User: The target is ethyl tert-butyl ether degradation protein EthD, from Actinomycetes.

Target sequence: MIATDTTGSTDRTDRTDRTDPSDPAAAPARFIVLWERPTDPEAFERHYRDVHIPLAGKIPGLRSYAICDNPLPVRGEPYFRVAELRWDTMDDLRVGIASPEGDATAKDVEELQRYAECRSFVLGPFEELLEGLRG

Starting nanobody, numbered sequentially: QVQLQESGGGLVQAGGSLRLSCAASGSLSDAFGVGWYRQAPGKEREFVAAIFGGGSTYYADSVKGRFTISRDNAKNTVYLQMNSLKPEDTAVYYCAVLELYPRITWYWGQGTQVTVSS

Advisor: All structures and binding effects here are computed predictions, not experimental measurements.

User: With the starting nanobody as the reference, what do G55E and L100G do together?

Advisor: In CDR2, G55 makes a backbone hydrogen bond to target D91, while L100 in CDR3 rests against target V122. Predicted binding is far weaker, and the candidate has no reliable pose. Glutamate may repel the acidic D91, and glycine removes a hydrophobic side chain, but their effects cannot be separated.

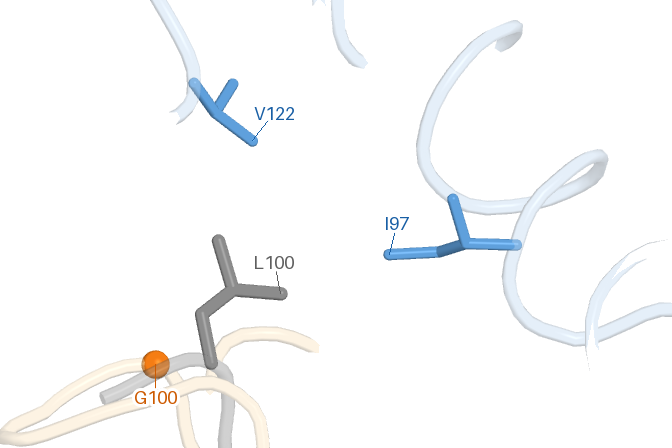
L100G is shown with target I97 and V122, with the old side chain in gray, the new one in orange and target residues in blue. The close-ups each come from a single predicted structure, whose polar contacts are dashed; the text counts only contacts that most of the models share.

User: What about G55R alone?

Advisor: This replaces the same glycine that bonds to target D91. The candidate scores about level with the reference, which stays. R55 only grazes D91, while binder F47 gains contact with target P100. The opposite charges form no salt bridge, and the lost and gained contacts may offset each other.

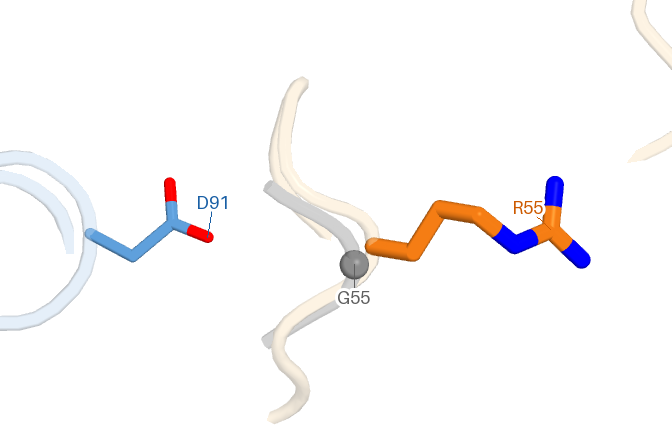
G55R is shown beside target D91.

User: And L100F?

Advisor: The leucine touches target V122. With phenylalanine, the nanobody is predicted to bind more weakly. The ring reaches target L93 and I97 as well as V122, but the pose shifts. Its bulk may push the binder into a poorer overall fit, despite the added hydrophobic contact.

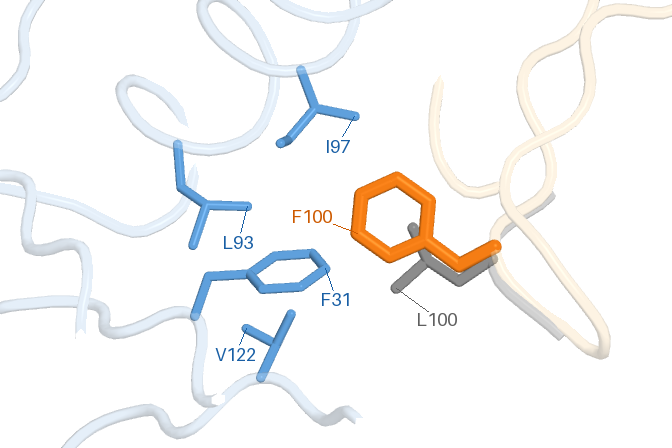
L100F is shown among target F31, L93, I97 and V122.

User: What happens with G53I and G55Y?

Advisor: G53 in CDR2 lightly brushes target D91 and R94, and G55 has its backbone bond to D91. The predicted effect is negative. I53 makes a backbone hydrogen bond to R94, but Y55 finds no lasting contact, the binder moves, and its I104 loses target I97. Two bulky residues may distort this glycine-rich turn.

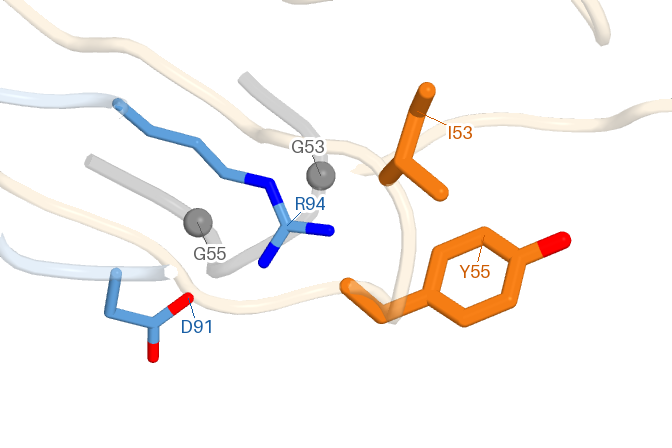
G53I and G55Y appear with target D91 and R94.

User: How does I104G fare?

Advisor: I104 in CDR3 lies against target F31, on a strand, and I97, on a helix. The candidate scores far below the reference. No dependable pose emerges, which suggests that the isoleucine is a hydrophobic anchor. Glycine would leave that space empty and could also loosen the loop.

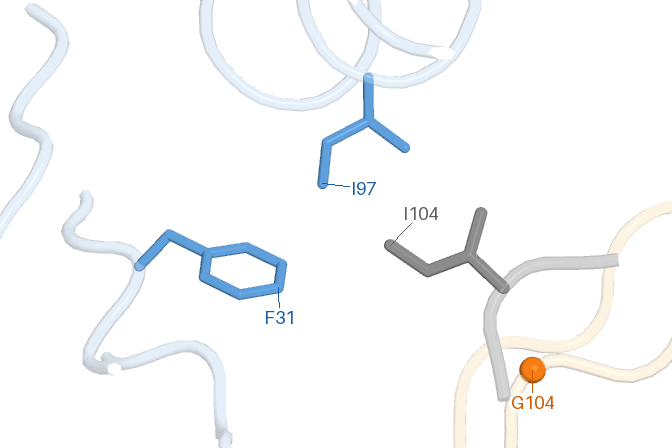
I104G is overlaid on the reference pose, near target F31 and I97.

User: What if F52Y is combined with Y58W?

Advisor: In CDR2, F52 covers target R94, V95 and A98, and Y58 meets V95 and S99. This pair is predicted to bind much more weakly, and its placement is uncertain. An added hydroxyl or a larger ring could crowd the helix surface, though either mutation might be responsible.

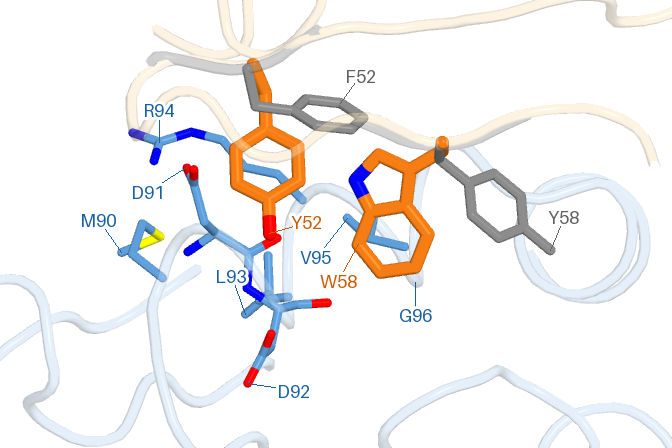
Y58W and F52Y are overlaid on the reference pose, along target M90 through G96.

User: And L100F together with T105R?

Advisor: L100 contacts target V122, whereas T105 in CDR3 has no consistent partner on the target. Predicted binding is weaker. F100 again reaches L93, I97 and V122, and R105 stays unengaged. Since L100F also scores lower alone, the arginine appears not to rescue it.

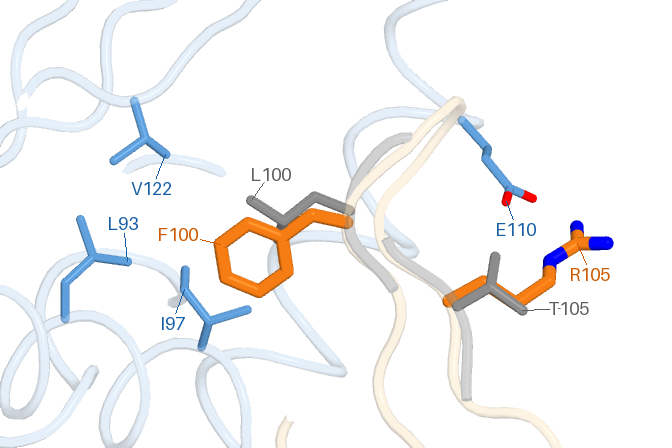
L100F and T105R are shown with target L93, I97, E110 and V122.

User: What about G54H with T105Q?

Advisor: G54 in CDR2 hydrogen-bonds to target D91 through its backbone, and T105 makes no regular contact. The candidate scores above the reference and replaces it, so both mutations carry forward. H54 merely skims D91, and Q105 has no stable partner. These contacts do not explain the gain, and neither mutation can be credited alone.

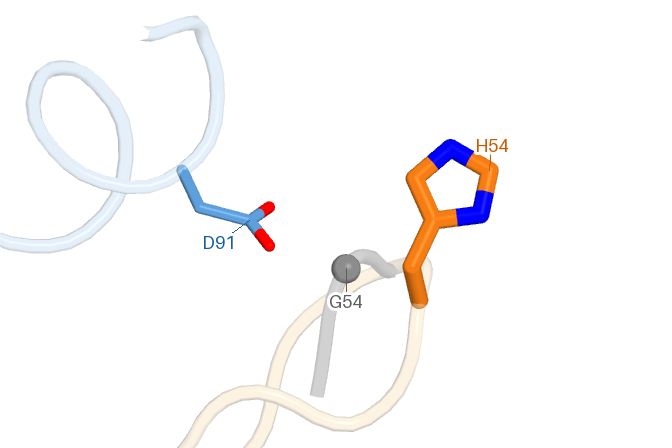
G54H is shown next to target D91.

User: On that reference, what do F52Y and I104L do?

Advisor: F52 sits on target R94, V95 and A98, while I104 touches target F31, I97 and A106. The predicted effect is strongly negative. In a shifted pose, Y52 keeps only R94 and L104 only I97. Binder S56 also loses its packing against target D91, and Y58 loses S99. Both sites may be sensitive to shape, since even these conservative mutations shed contacts when combined.

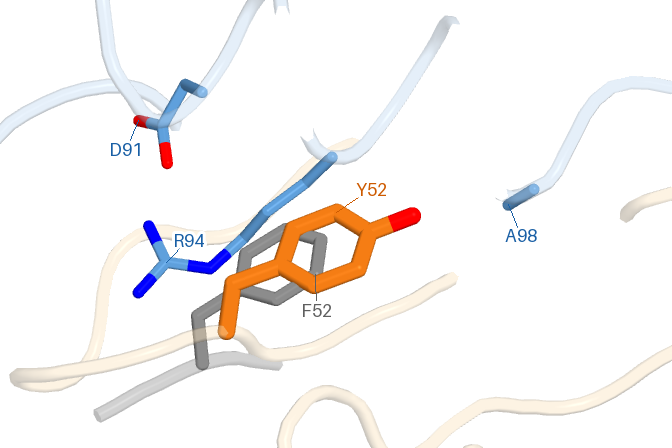
F52Y is shown with target D91, R94 and A98, with the reference overlaid on the new pose.

User: What does W106F do?

Advisor: Binder W106 in CDR3 leans on target A98. Predicted binding is stronger with phenylalanine, and this candidate becomes the reference. F106 keeps A98 and adds target D103. As the pose adjusts, framework Y37 hydrogen-bonds to the A98 backbone and packs against target A98 and P100. Meanwhile, binder F32 loses its packing on target L93, S56 on D91, and Y58 on S99. The smaller ring probably lets the framework settle closer, outweighing those losses.

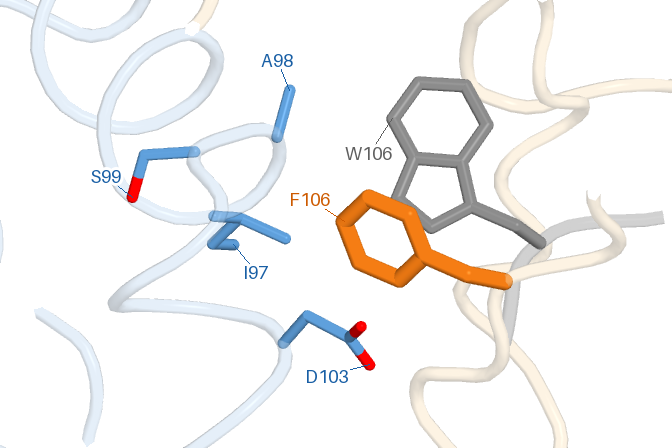
W106F is shown with target I97, A98, S99 and D103.

User: How about I104F?

Advisor: The isoleucine bridges target F31, I97 and A106. Predicted binding is essentially unchanged, so the reference keeps I104. With a shift in pose, F104 retains I97 and A106 and trades F31 for target G102. The site seems able to accept a larger hydrophobic group without benefiting from it.

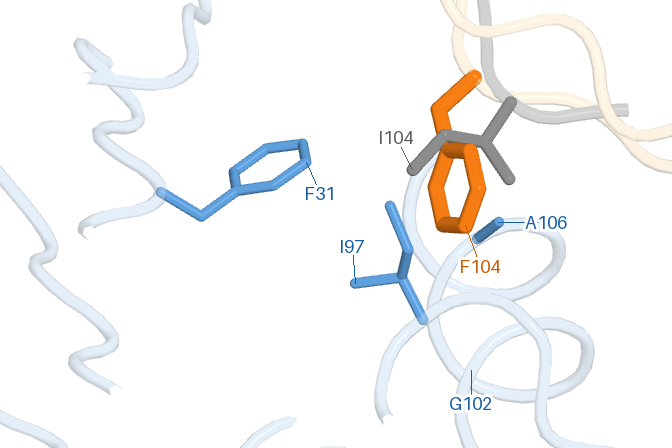
I104F is shown among target F31, I97, G102 and A106.

User: And Y58N with F106I?

Advisor: Y58 now rests on target V95, and F106 on target A98 and D103. The candidate is predicted to bind far more weakly. I106 keeps both partners, but N58 hardly reaches V95, and the repositioned binder loses the F52 contacts with V95 and A98. Binder F32 gains target L93 and a backbone bond to R94, and Y37 gains S99. Those gains apparently cannot make up for the lost aromatic coverage of the helix.

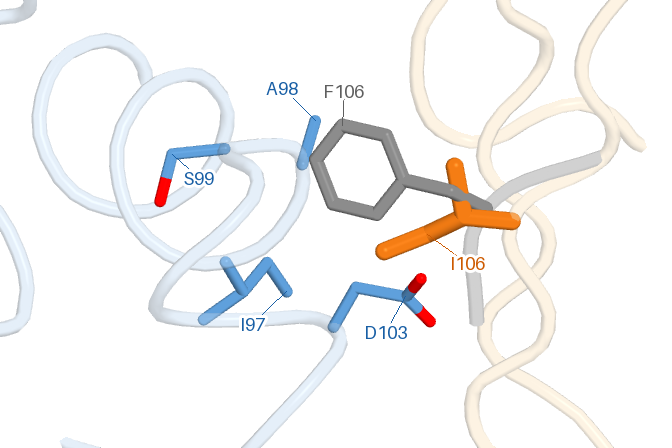
F106I is shown with target I97, A98, S99 and D103, with the reference overlaid on the new pose.

User: What happens with F52I and F106L?

Advisor: F52 contacts target R94, V95 and A98, and F106 contacts A98 and D103. This candidate scores far below the reference and yields no trustworthy pose. Both replacements are hydrophobic, so the flat shape or reach of a ring may matter at one or both positions.

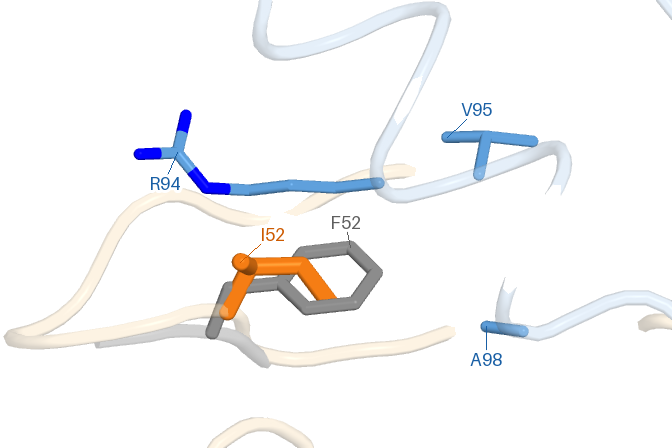
F52I is overlaid on the reference pose, beside target R94, V95 and A98.

User: What about I104V?

Advisor: I104 spans target F31, I97 and A106. Predicted binding is much weaker with valine. V104 holds only A106, and as the binder moves, its Y37 stops packing on target A98 and P100. Binder F32 regains target L93, and S56 hydrogen-bonds to D91. Valine is just one carbon smaller, but it seems too short to anchor the loop, consistent with the glycine result.

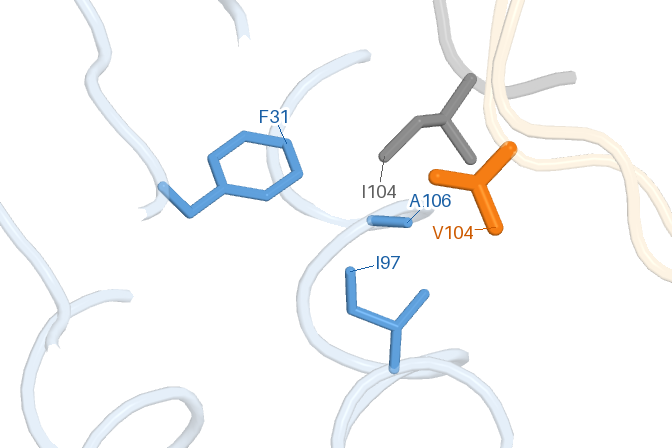
I104V is shown with target F31, I97 and A106.

User: And L98I?

Advisor: Binder L98 in CDR3 touches target I97 and A98. The predicted effect is positive, making this candidate the reference. The pose shifts, and I98 contacts only A98, so added contact does not explain the result. Branching nearer the backbone might steady the base of the loop.

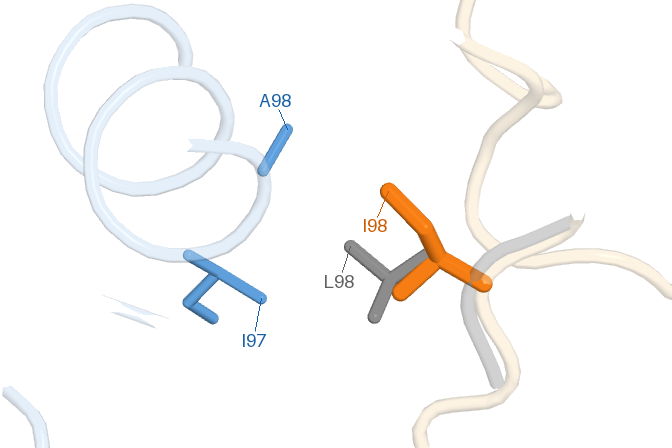
L98I is shown with target I97 and A98, with the previous reference overlaid on the new pose.

User: Which design is best overall?

Advisor: The design carrying G54H, L98I, T105Q and W106F is predicted to bind far more tightly than the starting nanobody, and its interface is modelled with confidence.

Its sequence is: QVQLQESGGGLVQAGGSLRLSCAASGSLSDAFGVGWYRQAPGKEREFVAAIFGHGSTYYADSVKGRFTISRDNAKNTVYLQMNSLKPEDTAVYYCAVIELYPRIQFYWGQGTQVTVSS

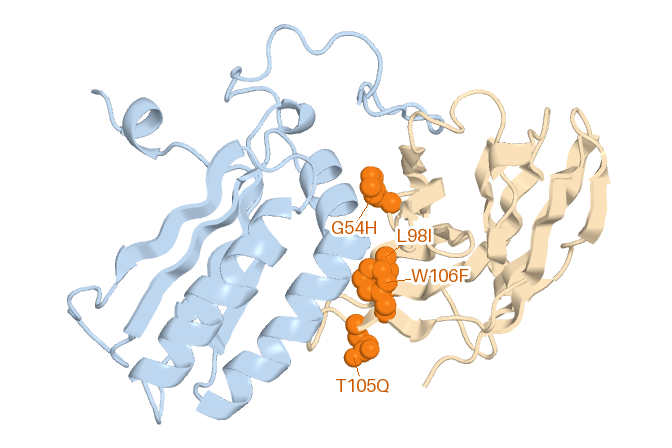
The whole complex is shown with the target in pale blue, the binder in pale orange and the mutated side chains as orange spheres.

User: What does this target want from a binder?

Advisor: The predictions favor close, mostly hydrophobic packing around target R94, V95, I97 and A98. Binder F32 covers R94 and I97, F52 covers R94, V95 and A98, Y58 meets V95, and H54 lies against R94. Aromatic F52 and Y58 look worth keeping, although their unfavorable replacements all come paired with other mutations.

In CDR3, position 104 favors a hydrophobic side chain large enough to reach target I97, with isoleucine and phenylalanine scoring alike. Position 106 favors phenylalanine over tryptophan, and position 98 favors isoleucine over leucine, both against target A98. Polar support comes from binder Y37 bonding to the A98 backbone and binder R103 forming a salt bridge with target E110, though neither position is varied.

The predictions argue against shrinking binder I104 or putting phenylalanine at position 100. They also disfavor replacing both F52 and F106 with aliphatic residues, or placing bulky residues at both 53 and 55.